Substitutions in a nanobody against an Escherichia coli fimbrial protein

The target is a fimbrial protein from Escherichia coli: AACPLLLGKIKVLASEFDANNFTLNKGTAENIGFAIFLDDGTLTRMRPGLKTPLKDNGSGQYFLNLNAQYARTSGNPVTKGSVESTVTIKISAD

The starting nanobody, numbered sequentially like the target, is: QVQLVESGGGLVQAGGSLRLSCAASGSIFSRNVSGWYRQAPGKQRELVAAIGSSGNINYADSVKGRFTLSRDNAKNTVYLQMNSLKPEDTAVYYCNVFVLEDYWGQGTQVTVSS

Every structure and every effect on binding described here comes from computational prediction, not from measurement.

Does G52D/F98L weaken or strengthen binding to the target? It is predicted to weaken it greatly, so the starting design remains the parent. In that design, Phe98 of CDR3 lies against target Phe22, Ala35, Phe37, Gln69 and Ala71, while Gly52 of CDR2 has no consistent partner. The mutant cannot be placed reliably on the target. Leucine may fill the ring's space poorly, or aspartate may crowd a spot suited to glycine, but the two effects cannot be separated.

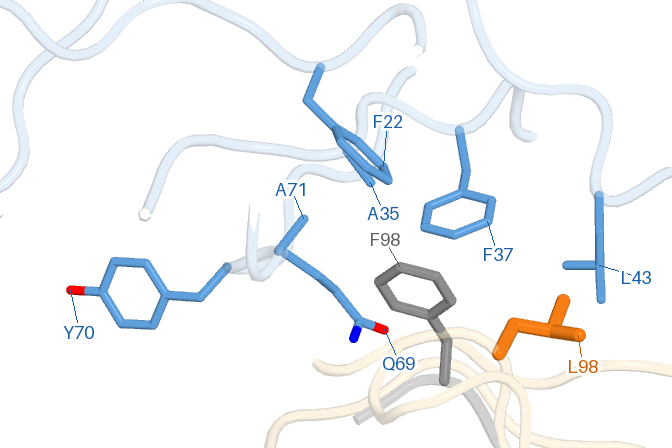
F98L laid onto the parent's pose, with the old side chain gray, the new one orange and target residues, including Phe22, Phe37 and Gln69, blue. The close-ups each come from a single predicted structure, whose polar contacts are dashed; the text follows the consensus of the predictions, so the two can differ.

Might N32R/L100M make this nanobody a weaker binder? No, it is predicted to be stronger, and this mutant becomes the parent. In CDR1, Arg32 hydrogen-bonds to target Gln69, as asparagine does. In CDR3, Met100 keeps leucine's backbone hydrogen bond with target Arg72 and its contact with Tyr70, but lies against Ile32 and Arg72 in place of Ala71. Flexible methionine may follow this surface more easily, though neither substitution can take the credit alone.

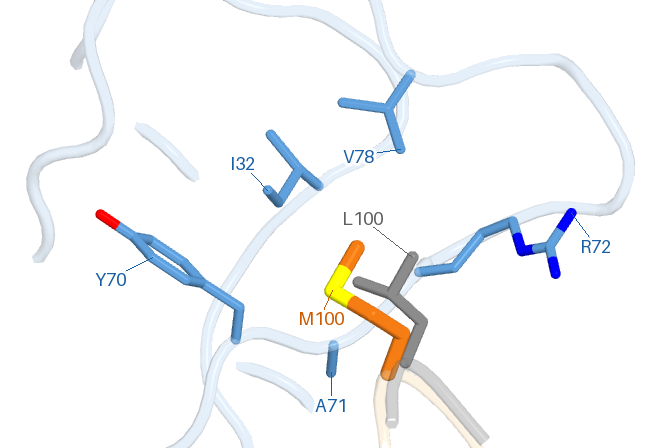
L100M beside target Ile32, Tyr70, Ala71 and Arg72.

Can you determine whether binding rises after S53A/N58M? Predicted binding falls steeply, and the pair is dropped. In the parent's CDR2, Ser53 hydrogen-bonds to target Asp39 and Asn67, and Asn58 rests on target Gly41. The mutant has no dependable binding geometry. Making both side chains nonpolar may suit this polar patch badly, but either substitution could account for most of the loss.

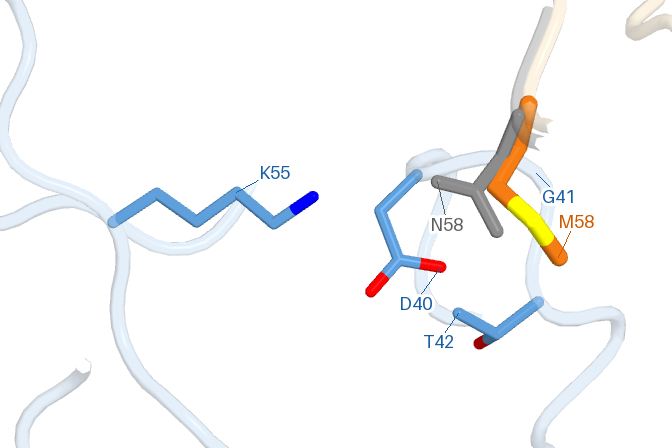
N58M laid onto the parent's pose, near target Asp40, Gly41 and Thr42.

If we introduce V33P, should we expect the binder to improve? Yes, a large improvement is expected, and the substitution is carried forward. Val33 in CDR1 contacts target Phe37 and Leu43, whereas proline contacts Phe37 and Gln69. Proline offers a compact nonpolar ring to the aromatic side chain and also restricts its own backbone, so it may hold the loop in a shape that fits the target.

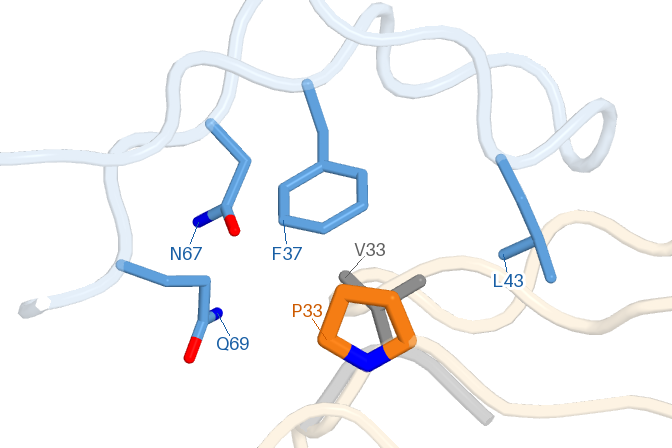
V33P among target Phe37, Leu43, Asn67 and Gln69.

Does R31T weaken or strengthen binding? Neither; predicted binding is steady, and the parent is kept. Arginine and threonine at this CDR1 position both hydrogen-bond to target Gln69 through the backbone. That probably explains why a long, charged side chain can give way to a short, neutral one.

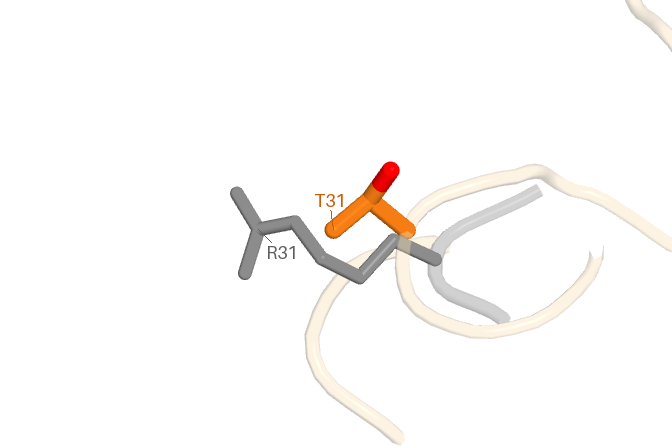
R31T, with no target residue near enough to be drawn.

Would M100G make the nanobody a weaker binder? Not weaker, just about equivalent in the prediction, so Met100 stays. Glycine gives up this CDR3 residue's packing against target Ile32, Tyr70, Ala71 and Arg72, yet preserves the backbone-to-backbone hydrogen bond with Arg72. The main chain seems to matter more here than the side chain.

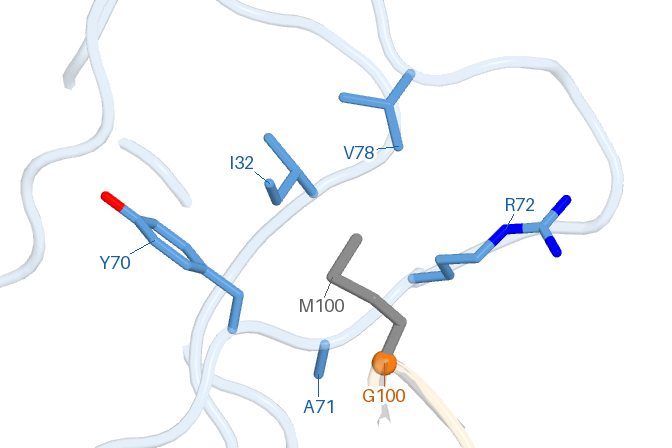
M100G beside target Ile32, Tyr70, Ala71 and Arg72.

Does binding rise after P33F/M100G? No, computed binding falls sharply, and the parent stands. Its Pro33 contacts target Phe37 and Gln69, and its Met100 lies along target Ile32 and Tyr70 to Arg72, but no trustworthy complex emerges for the mutant. Because M100G alone changes little in the same parent, P33F is the likely cause. Phenylalanine may be too bulky for a site that accepts valine and favors proline.

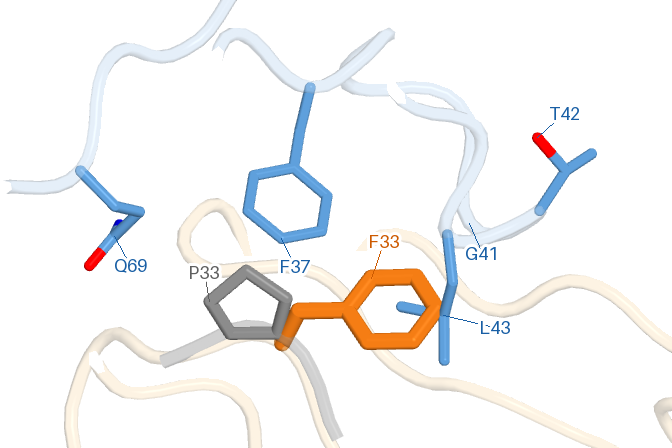
P33F laid onto the parent's pose, near target Phe37, Leu43 and Gln69.

Should we expect S54K to improve the binder? No, expect a decline, so the parent is unchanged. Ser54 in CDR2 hydrogen-bonds to target Asp39 through both backbone and side chain, while lysine only grazes it. Binder Asn58 also loses contact with target Thr42, and binder Phe98 with target Phe22. Although lysine's charge complements aspartate, its length may unsettle a loop that sits close to the target.

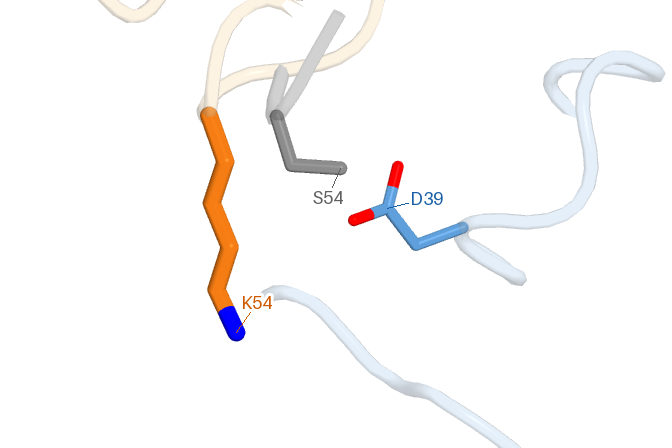
S54K next to target Asp39.

Is binding weakened or strengthened by G35Y? It is predicted to be much weaker, and the mutant is set aside. Gly35 of CDR1 hardly reaches target Leu43, whereas tyrosine packs against it and hydrogen-bonds to its backbone. However, binder Pro33, Tyr37 and Leu47 lose their packing with target Gln69, Leu43 and Thr42, respectively. The large ring appears to make its own contacts by propping the neighboring surfaces apart.

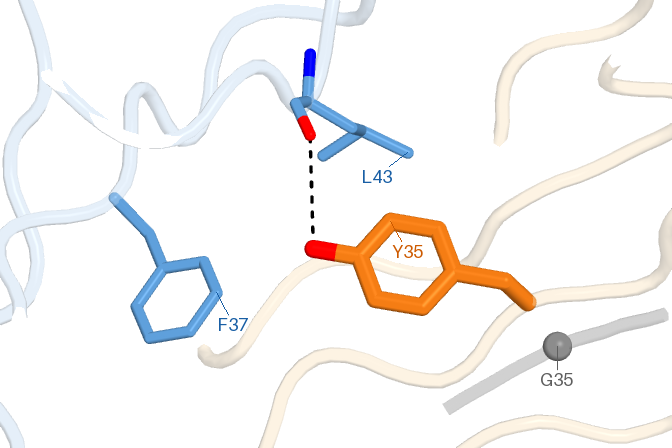
G35Y with target Phe37 and Leu43.

Could you tell whether M100V makes a weaker binder? Yes, a far weaker one is predicted, and methionine is retained. The parent's Met100 packs around target Tyr70 and pairs its backbone with Arg72, while the valine mutant finds no convincing placement. Lost packing is an unlikely explanation, since glycine is tolerated. Unlike leucine, methionine or glycine, valine branches right beside the backbone, which may hinder the conformation that this pairing needs.

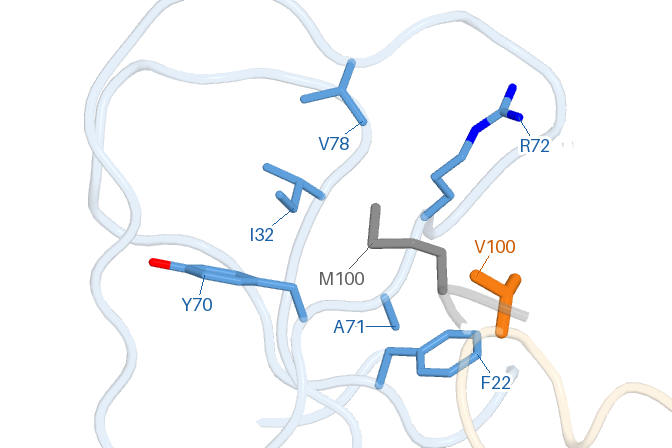
M100V among target Phe22, Ile32, Tyr70 and Arg72.

Can you work out whether binding rises after R32S? It stays flat in the prediction, so Arg32 remains. Serine at this CDR1 position loses the hydrogen bond to target Gln69 and finds no regular partner, and binder Ser54 loses its backbone bond to target Asp39. Neither bond appears essential while the rest of the interface holds.

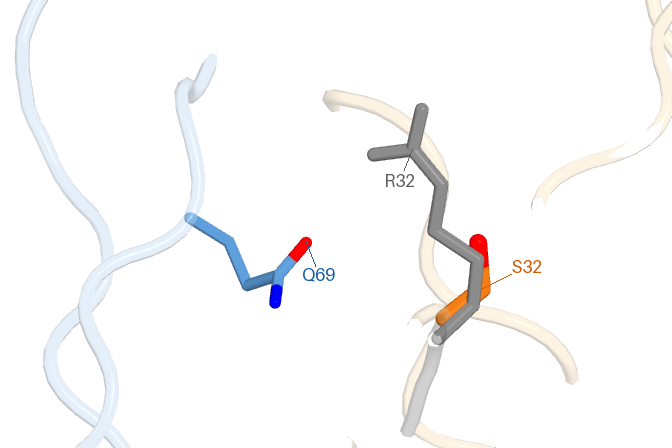
R32S near target Gln69.

If we make A50G, should the binder improve? Yes, improvement is expected, and this mutant is the new parent. Ala50 in CDR2 packs against target Leu43, while glycine only brushes Leu43 and Gly41. Meanwhile, Leu47 of the binder's framework gains a contact with Leu43. Removing a methyl group may let the two leucines settle together, exchanging a small hydrophobic contact for a better one.

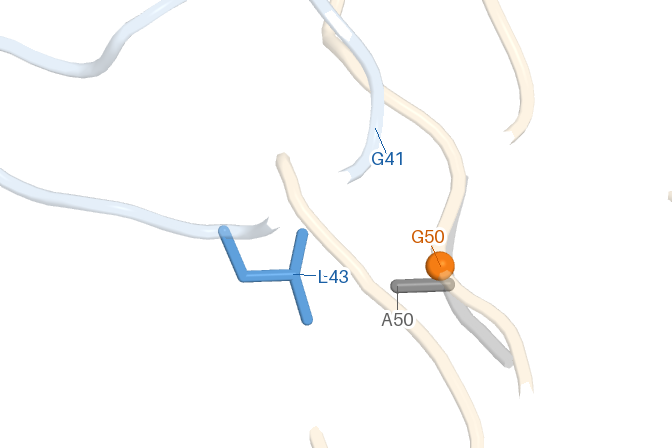
A50G with target Gly41 and Leu43.

Does S34N strengthen binding or weaken it? Neither, as modelled, and the parent carries on. Serine and asparagine at this CDR1 position both make only glancing contact with target Leu43. Exchanging one small polar residue for another apparently offers little to gain or lose here.

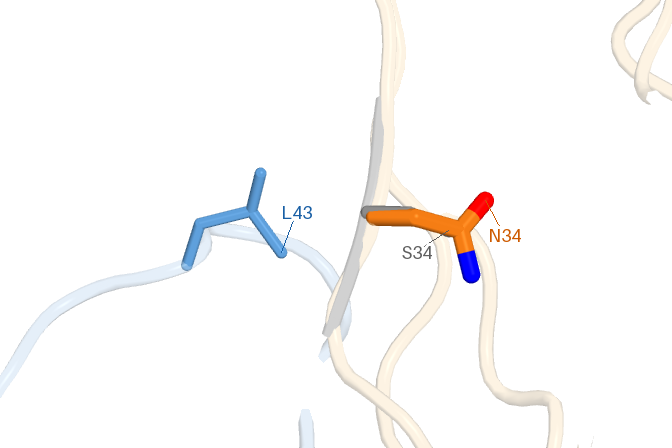
S34N near target Leu43.

Might G35D leave the nanobody a weaker binder? Yes, it is predicted to be much weaker, so Gly35 is kept. This CDR1 glycine lies just within reach of target Leu43, and with aspartate there the bound arrangement becomes uncertain. Burying a charge beside leucine would be costly. Since tyrosine also fares badly, the simplest inference is that this position needs to leave room for the target.

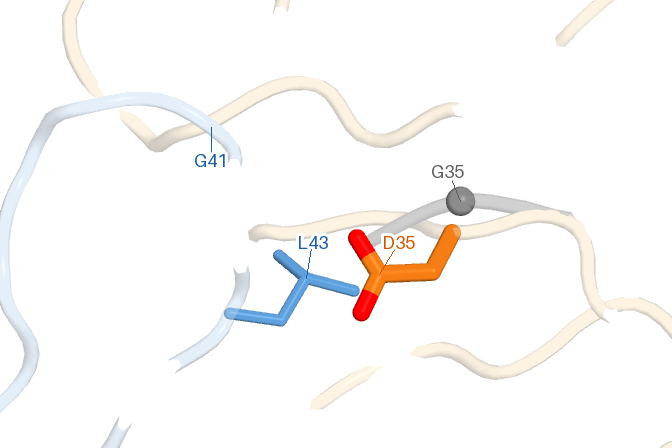
G35D laid onto the parent's pose, near target Gly41 and Leu43.

Does binding go up after I51L? No, computed binding stays level, and the substitution is not adopted. Both isomers at this CDR2 position merely skim target Gly41 and Leu43. Moving the branch point preserves size and hydrophobicity, and the target seems to sense little difference.

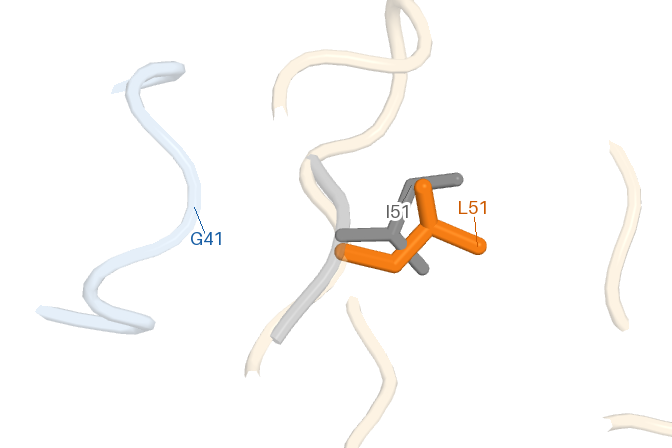
I51L near target Gly41.

Would we expect an improvement from S54G? No, expect no meaningful change, leaving the parent as it is. Glycine loses serine's side-chain hydrogen bond to target Asp39 but keeps the backbone one, and binder Met100 gains contact with target Ala71. The hydroxyl therefore looks dispensable, which suggests that lysine's difficulty at this CDR2 position comes from what it adds.

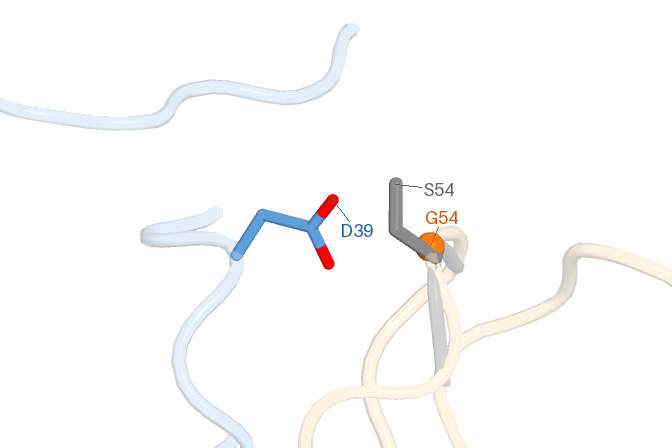
S54G next to target Asp39.

Does S53Y/I57T weaken or strengthen binding? Neither; the prediction is about the same, and this CDR2 pair is not carried forward. Tyr53 loses serine's side-chain hydrogen bonds to target Asp39 and Asn67, but retains the backbone bond to Asp39 and the packing against Asn67. Binder residue 57 stays at the fringe of target Asp40 and Gly41. Unless the substitutions offset each other, serine's side-chain bonds are not required. That casts some suspicion on N58M in the earlier S53A/N58M mutant, although it is not tested alone.

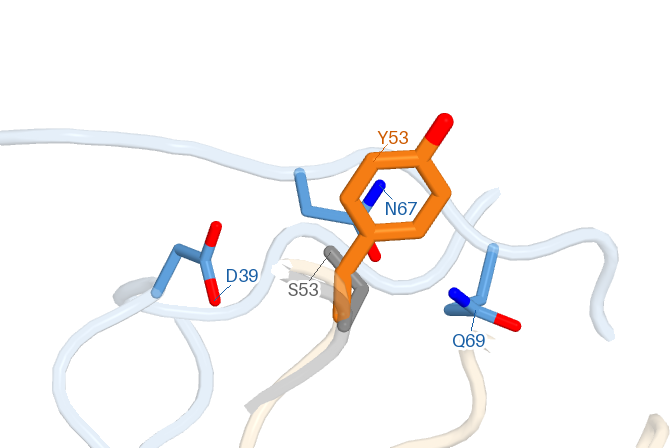
S53Y with target Asp39, Asn67 and Gln69.

Does M100G make a weaker binder now that the parent carries Gly50? No, the two are again predicted to be roughly equivalent, and Met100 stays. Packing against target Ile32, Tyr70 and Arg72 disappears, while the backbone hydrogen bond with Arg72 persists. The same result in a different parent supports the view that this CDR3 residue works mainly through its backbone.

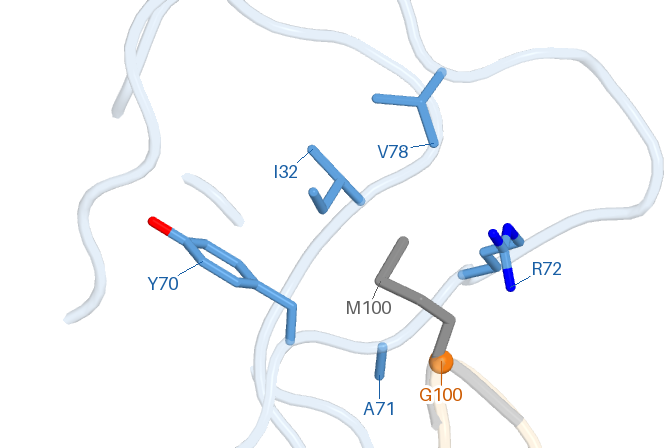
M100G with target Ile32, Tyr70, Arg72 and Val78.

The best design overall carries N32R/V33P/A50G/L100M. It is predicted to bind far better than the starting nanobody, and its interface is modelled with confidence.

Its sequence is: QVQLVESGGGLVQAGGSLRLSCAASGSIFSRRPSGWYRQAPGKQRELVAGIGSSGNINYADSVKGRFTLSRDNAKNTVYLQMNSLKPEDTAVYYCNVFVMEDYWGQGTQVTVSS

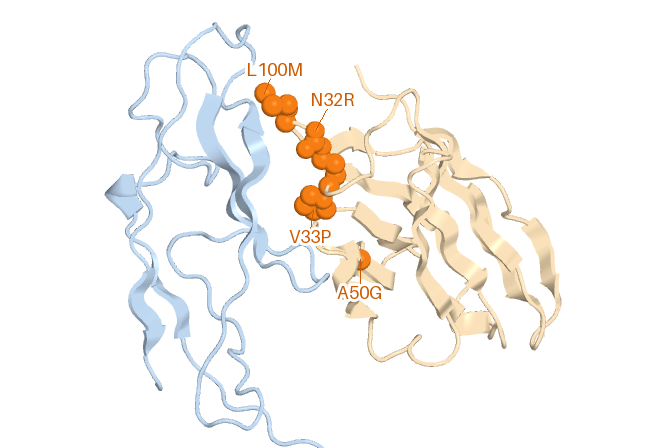
The whole final complex, with the target pale blue, the binder pale orange and the side chains that differ from the start as orange spheres.

Against this target, the predictions favor a close-fitting nonpolar center supported by backbone hydrogen bonds. Binder Phe98 spreads an aromatic ring over target Phe22, Ala35, Phe37, Gln69 and Ala71, though its contribution is never isolated. Compact proline is the favored residue at binder position 33, against target Phe37 and Gln69. Glycines at binder positions 35 and 50 seem to leave room for target Leu43 to meet the framework's Tyr37 and Leu47.

Around this center, the predictions favor keeping the backbone bonds from binder position 31 to target Gln69, from CDR2 to target Asp39, and from position 100 to target Arg72. The side chains have some freedom: arginine or threonine serves at 31, arginine or serine at 32, serine or glycine at 54, and methionine or glycine at 100. Binder Asn58, against target Gly41 and Thr42, is safest left alone. The predictions disfavor bulk or negative charge at 35, lysine at 54, valine at 100 and probably a large aromatic at 33, along with the pairs G52D/F98L and S53A/N58M.